An acidic surface with a few hydrophobic side chains among its charges sets a binder two tasks at once: it must cover the nonpolar groups while leaving the nearby carboxylates with water or a polar partner. The target here, an SseB family protein from an unclassified Streptomyces, presented such a surface along a helix and the loop that follows it.

The target sequence was: MEGMYRGNGDPTALVDAFRRAAVLVPVTGGGLWSAAMGGVRWIYGFSSEVALARFALTQETSELSDWEYMTVFGARLLDVVIPAVQEPAGVALDVGSDRPMIFPPVMGIVPNAVALDARAGEGMFR

The starting binder was a nanobody of 113 residues: DVQLQASGGGSVQAGGSLRLSCVASQNLSRRRIAGWYRQVPGSQRERVALIFGRESEYAGSVEGRFTISRDNAKNSIYLQMNNLKPEDSAVYYCRAVIRRSYWGQGTQVTVSS

This is the structural model for those sequences.
Amino acid sequence: MEGMYRGNGDPTALVDAFRRAAVLVPVTGGGLWSAAMGGVRWIYGFSSEVALARFALTQETSELSDWEYMTVFGARLLDVVIPAVQEPAGVALDVGSDRPMIFPPVMGIVPNAVALDARAGEGMFR
Amino acid sequence: DVQLQASGGGSVQAGGSLRLSCVASQNLSRRRIAGWYRQVPGSQRERVALIFGRESEYAGSVEGRFTISRDNAKNSIYLQMNNLKPEDSAVYYCRAVIRRSYWGQGTQVTVSS
């Protein structure tokens, strides 16, 4: 995780590090915490319990009873969860921190079937 | 409605210790966020310690000297304050997020040189 924040300059290495990382994903009302922005559904993920807590404290929501979360590898988020969203989706890591990071729905990050930039090439195979 | 009762403040010489307690009227499970804050007159309330799950976080000015803990059987959170300094003098407030944020009434800590 830490190398991702220093901007080592290798996008493949950053995605690989994320895929191996354990990520806390808040669950609210039986669903995943997400937000729509820029035509993309952003699934919220957190690198630690205190990272999640810092975000939760900024939300000023009256709906918190218990902060439930599941822990999954980043690979599972990108390869399983994102395709199941059924709209363009990515992961927003550590929102509300000094160094948030995003994993957008593009080739090399998510499966090609749900990558936005893969659609430009789909017509060539018909 | 949730009530938080803070206690354990008082006067102590520099270098001394105090333990603050905060008792909630409802269960404080480890899936609930809790913390301690402090405020001196004329300043904004600042977070001193935060606990969620098995993790804790501290303000840099108190790291190594203060310890936050939780006892779910007693619906309580604690702040053990060691090696106290005059700049630690403040009203200390507990905070718990149950359905929303709830604050304790505050407990005064005074550290004399």

Residues are numbered sequentially along each chain, not by an antibody scheme. All the structures and binding outcomes described here were computed, and none was measured.

In the starting model, all three of the nanobody's binding loops, the CDRs, reached the target. In CDR1, Arg31 made a backbone hydrogen bond with target Trp67, Arg32 formed a salt bridge with target Asp66, and Ile33 lay against target Ala53, Leu57 and Trp67. CDR2 covered the helix with the binder's Leu50, Phe52 and Glu57, while CDR3 ran along the target loop from Ser62 to Ser65.

The first variant changed binder Arg31 to Phe and Arg100 to Gly, and the model suggested that this left affinity lower than before. Arg31 had bonded to the backbone of target Trp67, and Arg100 had rested on target Ser62. The variant could not be placed reliably on the target, so its new contacts were unknown. Removing positive charges beside an acidic site may have hurt, but the effects of the two mutations could not be separated.

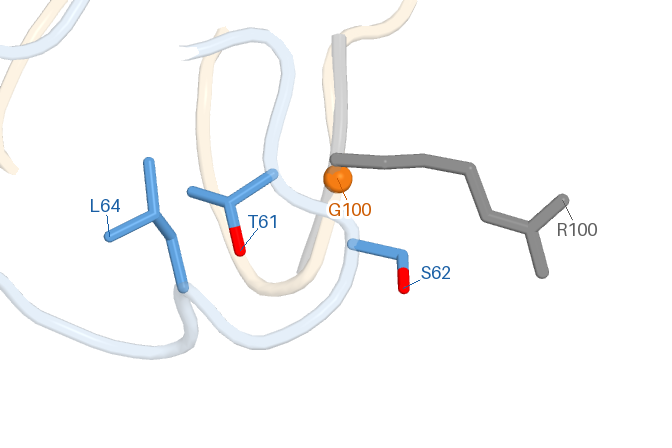
Binder Arg100 to Gly is overlaid on the earlier design's pose near target Thr61, Ser62 and Leu64, with the old side chain in gray, the new residue in orange and the target's residues in blue. Each close-up shows one of several predicted models, with close polar atoms joined by dashes; the text follows the consensus of the predictions, so the two can differ.

The variant with binder Ile33 to Tyr and Leu50 to Ile was, all told, predicted to bind more weakly. Both original residues had touched target Ala53 and Leu57, with Ile33 also reaching Trp67, and no dependable arrangement emerged for their replacements. A bulky phenol and a branch moved closer to the backbone could each have spoiled the fit against the helix.

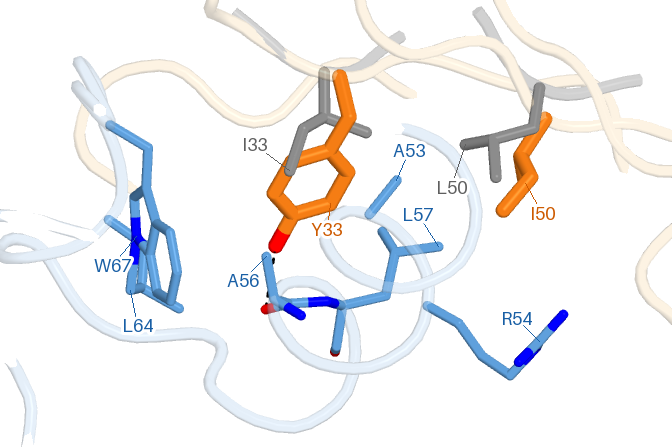
Binder Ile33 to Tyr and Leu50 to Ile are shown with target Ala53, Leu57 and Trp67.

Carrying Val97 to Leu and Ile98 to Tyr, the binder was greatly improved in predicted binding over the starting design. Val97 had touched target Leu64, whereas the longer Leu97 met Ala56, Leu57 and Trp67. Tyr98 only grazed target Leu64 and Ser65, giving up the backbone hydrogen bond that Ile98 had made with Ser65. Binder Arg95 also came against target Leu57, and binder Arg99 against target Ser65. Fuller burial of the hydrophobic patch by leucine is a plausible explanation, although neither mutation was tried alone. Both were carried forward.

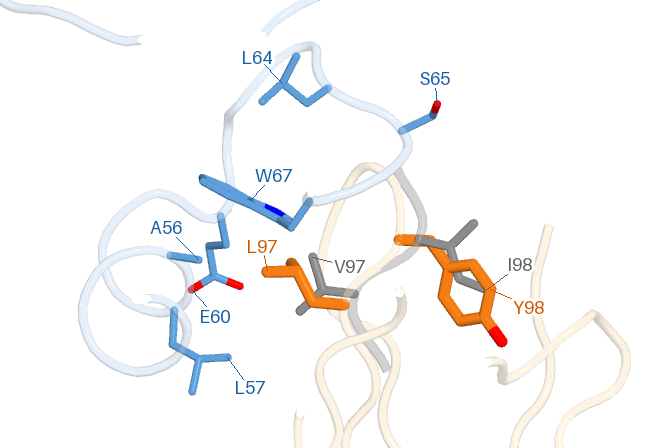
Binder Val97 to Leu and Ile98 to Tyr are shown with target Ala56, Leu57, Leu64, Ser65 and Trp67.

Changing binder Leu50 to Asp and Ser56 to Met left modelled affinity far below that of the new best design so far. Leu50 had covered target Ala53 and Leu57, while Ser56 had only brushed Val50. The model found no convincing complex. Burying a carboxylate against nonpolar groups is costly because it must shed water without gaining a partner, which makes the aspartate the likelier suspect without clearing the methionine.

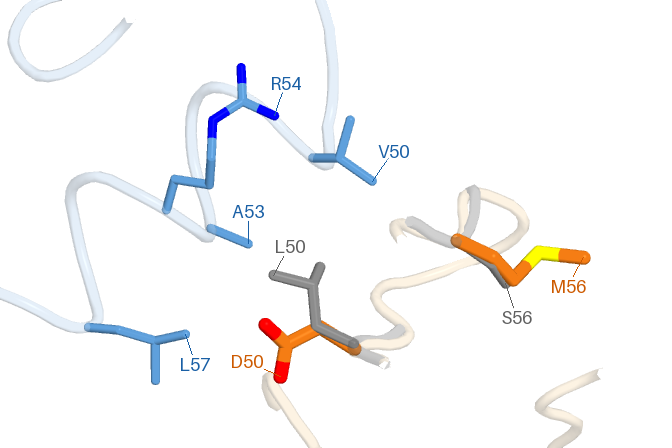
Binder Leu50 to Asp and Ser56 to Met are overlaid on the earlier pose beside target Val50, Ala53, Arg54 and Leu57.

The variant combining binder Arg31 to Val with Leu97 to Thr was expected to bind much more weakly. In the best design so far, Arg31 formed salt bridges with target Asp66 and Glu68, and Leu97 sat on target Ala56, Leu57 and Trp67. The variant's position was uncertain, but valine cannot form a salt bridge, and threonine is shorter and more polar than leucine. Either change could have accounted for the loss.

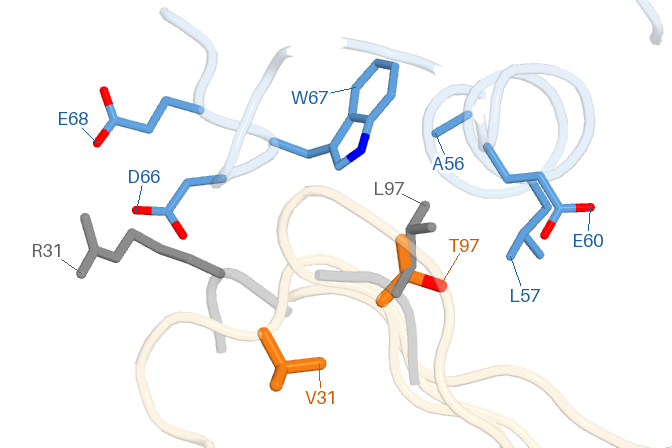
Binder Arg31 to Val and Leu97 to Thr are overlaid on the earlier pose with target Ala56, Leu57, Asp66, Trp67 and Glu68.

With Ile33 to Leu alone, the binder was severely impaired in predicted binding. Ile33 had fitted against target Ala53, Leu57 and Trp67, and with leucine the complex no longer took a trustworthy shape. The two side chains are isomers that differ in where they branch, so this position appeared to depend on shape as well as hydrophobicity.

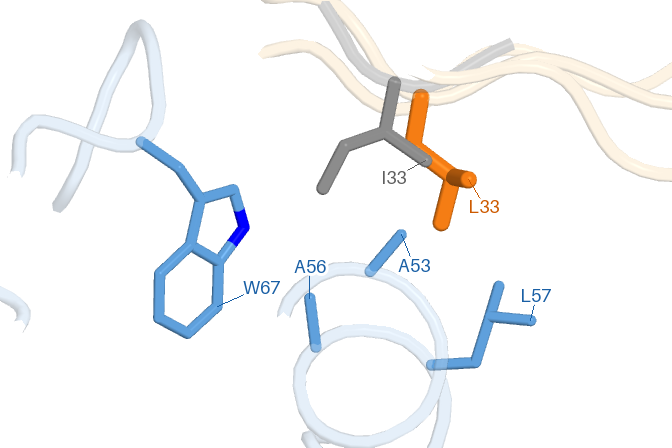
Binder Ile33 to Leu is shown with target Ala53, Ala56, Leu57 and Trp67.

The model suggested that binder Leu97 to Pro left affinity much lower than before. It offered no reliable contacts to replace those of leucine with target Ala56, Leu57 and Trp67. Proline has less reach, lacks an amide hydrogen and restricts the backbone, so it may have both uncovered the patch and distorted CDR3.

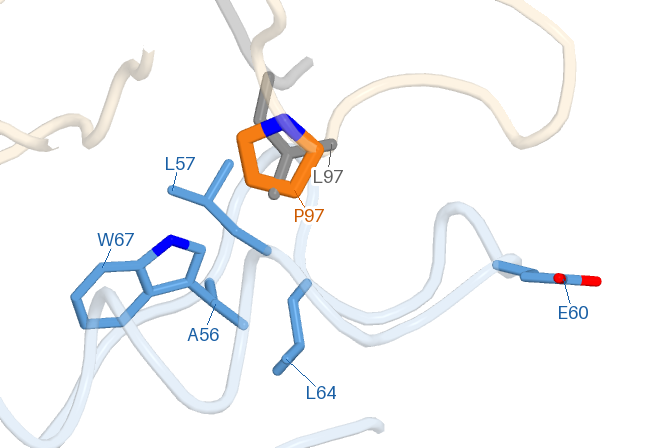
Binder Leu97 to Pro is shown with target Ala56, Leu57, Leu64 and Trp67.

All told, the variant with binder Ser101 to Leu was computed to bind far more weakly. Ser101 had made no consistent contact with the target, and the variant could not be positioned with confidence, so the contacts did not explain this result.

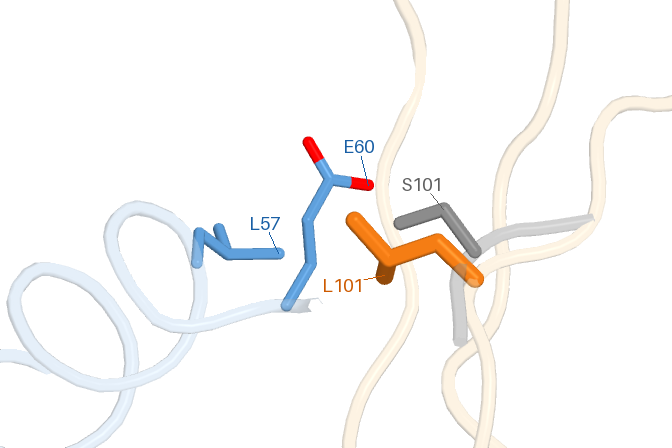
Binder Ser101 to Leu is overlaid on the earlier pose near target Leu57 and Glu60.

Carrying Ser101 to Val, the binder was also sharply impaired in modelled binding relative to the best design so far. Again there was no steady contact to lose and no credible complex to inspect. Taken with the leucine result, this hinted that a small polar residue here helps CDR3 keep its conformation.

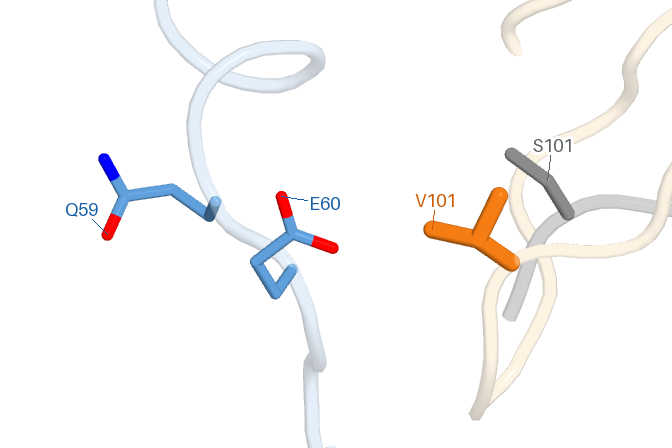
Binder Ser101 to Val is shown with target Gln59 and Glu60.

Mutating binder Glu57 to His left predicted affinity far lower. The glutamate had lain against target Val50 and Arg54 and formed a salt bridge with that arginine, whereas the histidine variant had no well-defined placement. Histidine is mostly uncharged at neutral pH, so loss of the ion pair was a likely cause. Even a largely acidic site can have a spot that calls for a negative partner.

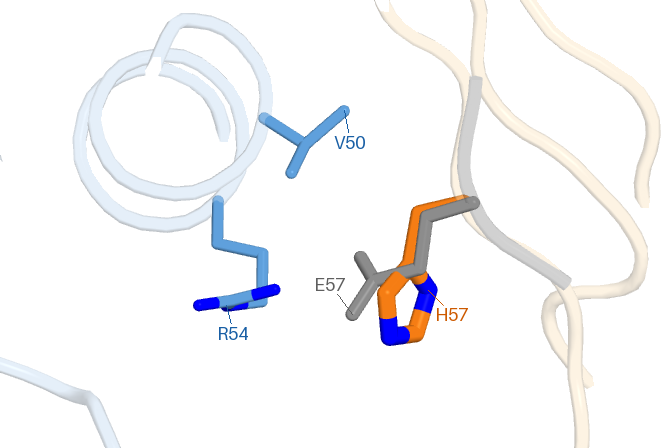
Binder Glu57 to His is overlaid on the earlier pose beside target Val50 and Arg54.

The variant with binder Ile33 to Pro was predicted to bind the target more strongly. Proline touched target Ala53, Leu57 and Trp67, just as isoleucine had, and the gains appeared nearby. Binder Ser29 made a hydrogen bond to target Asp66, while binder Arg31 settled against Asp66 and recovered its backbone hydrogen bond with Trp67. The compact ring may have held CDR1 in a useful shape while fitting a space that suited leucine poorly. Compare proline at binder position 97: what a residue does depends on where it sits. Pro33 was kept.

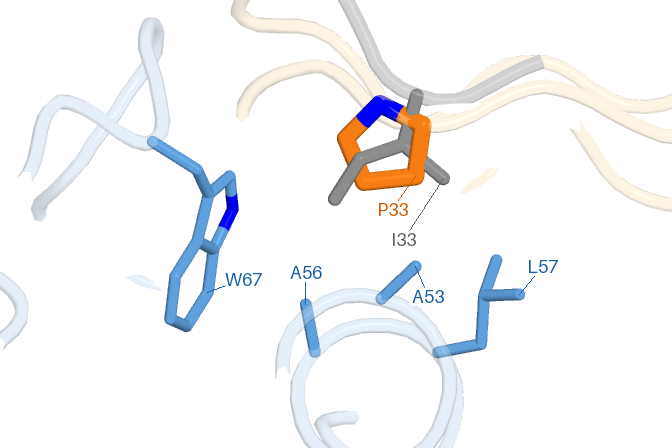
Binder Ile33 to Pro is shown with target Ala53, Ala56, Leu57 and Trp67.

With Phe52 to Leu, the binder was impaired in computed binding relative to that design. Leucine kept the contacts with target Glu49, Leu52 and Ala53 but did not reach Trp67 or Tyr69, and the CDR1 contacts just gained disappeared. New contacts from binder Pro33, Leu50 and Glu55 to target Ala56, Arg54 and Val50, respectively, did not compensate. The phenyl ring seemed to bridge the helix and the target's aromatic residues in a way that leucine could not.

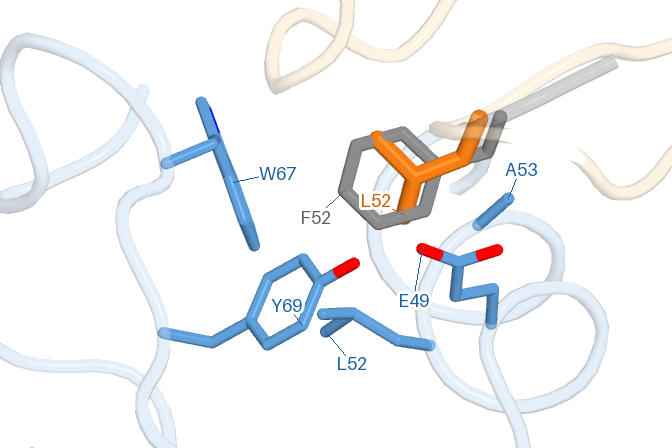
Binder Phe52 to Leu is shown with target Glu49, Leu52, Ala53, Trp67 and Tyr69.

The model suggested that binder Arg100 to His lowered affinity. Arginine had only skimmed target Glu60 and Thr61. Histidine sat more firmly on Thr61, but binder Leu97 lost touch with target Leu57. A contact at the rim may have come at the expense of central packing, and losing a positive charge near Glu60 may also have mattered.

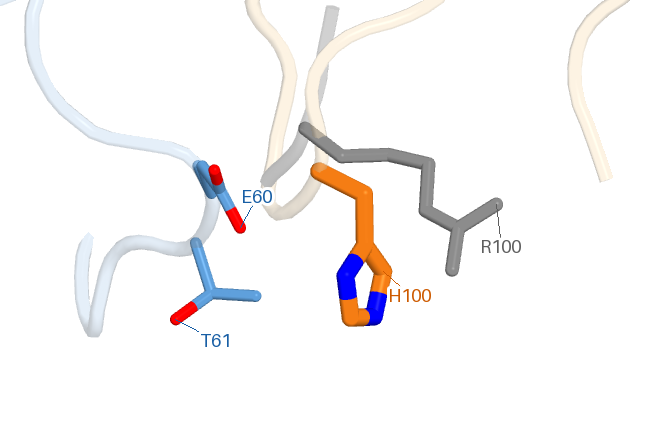
Binder Arg100 to His is shown with target Glu60 and Thr61.

Overall, the variant with binder Arg32 to Lys was expected to bind more strongly. Lysine preserved the salt bridge with target Asp66 and the hydrogen bond to the backbone of Ser65, and it added a hydrogen bond to that serine's side chain. Its compact ammonium group probably fitted among these oxygens better than the broad guanidinium of arginine. This mutation joined the best design so far.

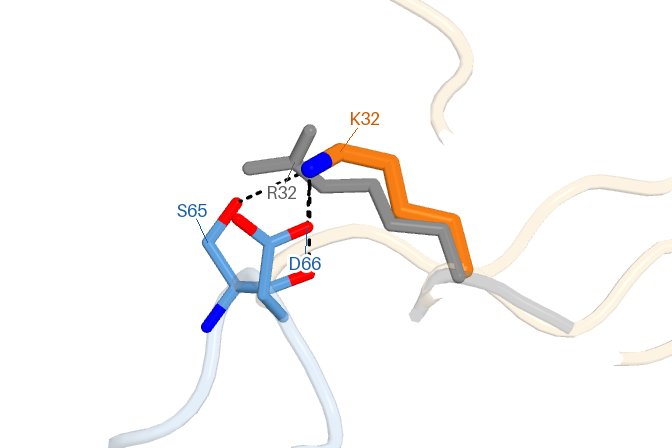
Binder Arg32 to Lys is shown with target Ser65 and Asp66.

Carrying Ser101 to Asp, the binder was impaired in predicted binding. Serine had by now been in slight contact with target Leu57. Aspartate made a backbone hydrogen bond with target Glu60, but binder Lys32 lost its bond to the side chain of target Ser65. Repulsion from the acidic loop may have contributed, though it could not explain the leucine and valine results. A preference for serine's small size would fit all three.

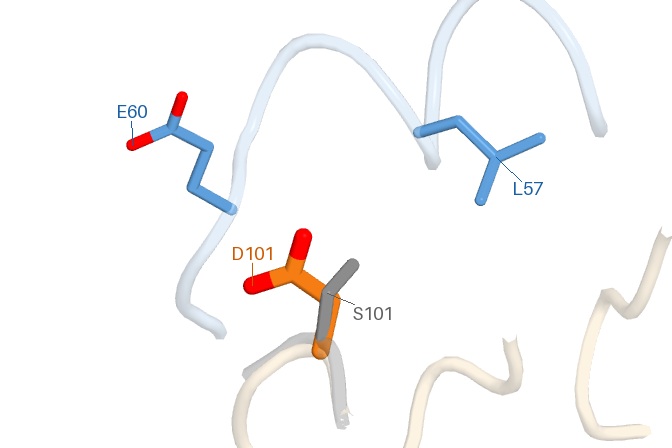
Binder Ser101 to Asp is shown with target Leu57 and Glu60.

Changing binder Arg95 to Lys and Arg99 to Lys left modelled affinity lower than before. Lys95 retained the packing and hydrogen bond with target Leu57. Lys99 kept its contacts with target Ser62 and Ser65 but lost the hydrogen bond to the backbone of Glu63. Elsewhere, binder Lys32 lost its bond to the target Ser65 side chain and binder Leu97 left target Leu57, while binder Pro33, Arg47 and Leu50 gained contacts along the helix. Neither mutation could be singled out, but the exchange that helped at position 32 was evidently no general rule.

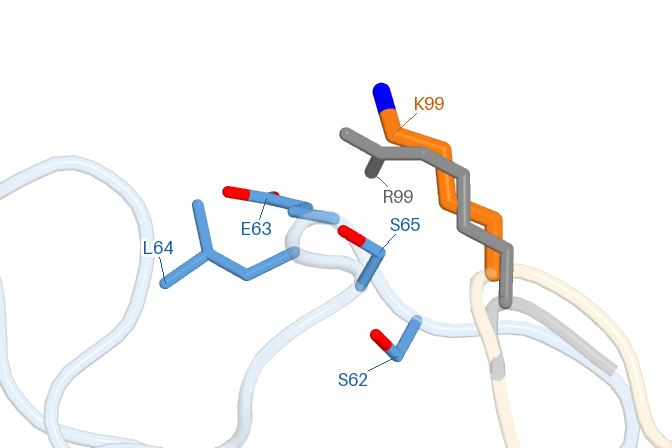
Binder Arg99 to Lys is shown with target Ser62, Glu63, Leu64 and Ser65.

The best design overall carried Arg32 to Lys, Ile33 to Pro, Val97 to Leu and Ile98 to Tyr. It was predicted to bind far better than the starting nanobody, and its interface was modelled with confidence.

Its sequence was: DVQLQASGGGSVQAGGSLRLSCVASQNLSRRKPAGWYRQVPGSQRERVALIFGRESEYAGSVEGRFTISRDNAKNSIYLQMNNLKPEDSAVYYCRALYRRSYWGQGTQVTVSS

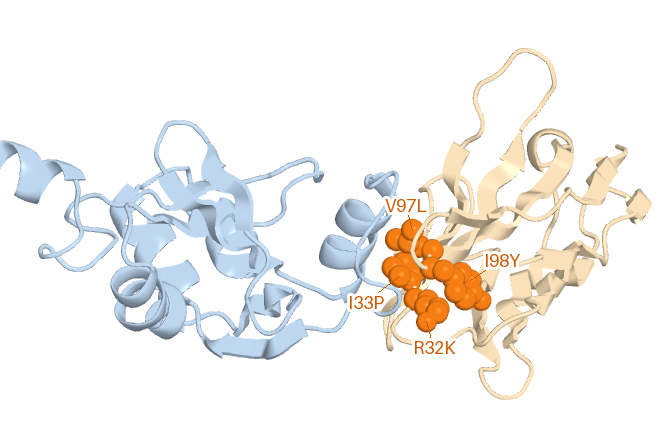
The final complex is shown with the target in pale blue, the binder in pale orange and the side chains that differ from the start as orange spheres.

The predictions favored a binder that covered target Ala53, Ala56, Leu57 and Trp67 with closely fitted nonpolar side chains: a compact proline at position 33, leucines at 50 and 97, and an aromatic ring at 52 that also reached target Tyr69. Around that core they favored matched charges, with binder Arg31 facing target Glu49 and Glu68, binder Lys32 engaging target Ser65 and Asp66, and binder Glu57 paired with target Arg54. In CDR3 they favored keeping a small serine at 101, arginine at 100 and the pair of arginines at 95 and 99, while the contribution of Tyr98 remained unresolved. The changes to avoid, by these predictions, were adding polarity to the core, shortening the side chains at 52 or 97, placing leucine at 33, breaking the salt bridges and enlarging residue 101.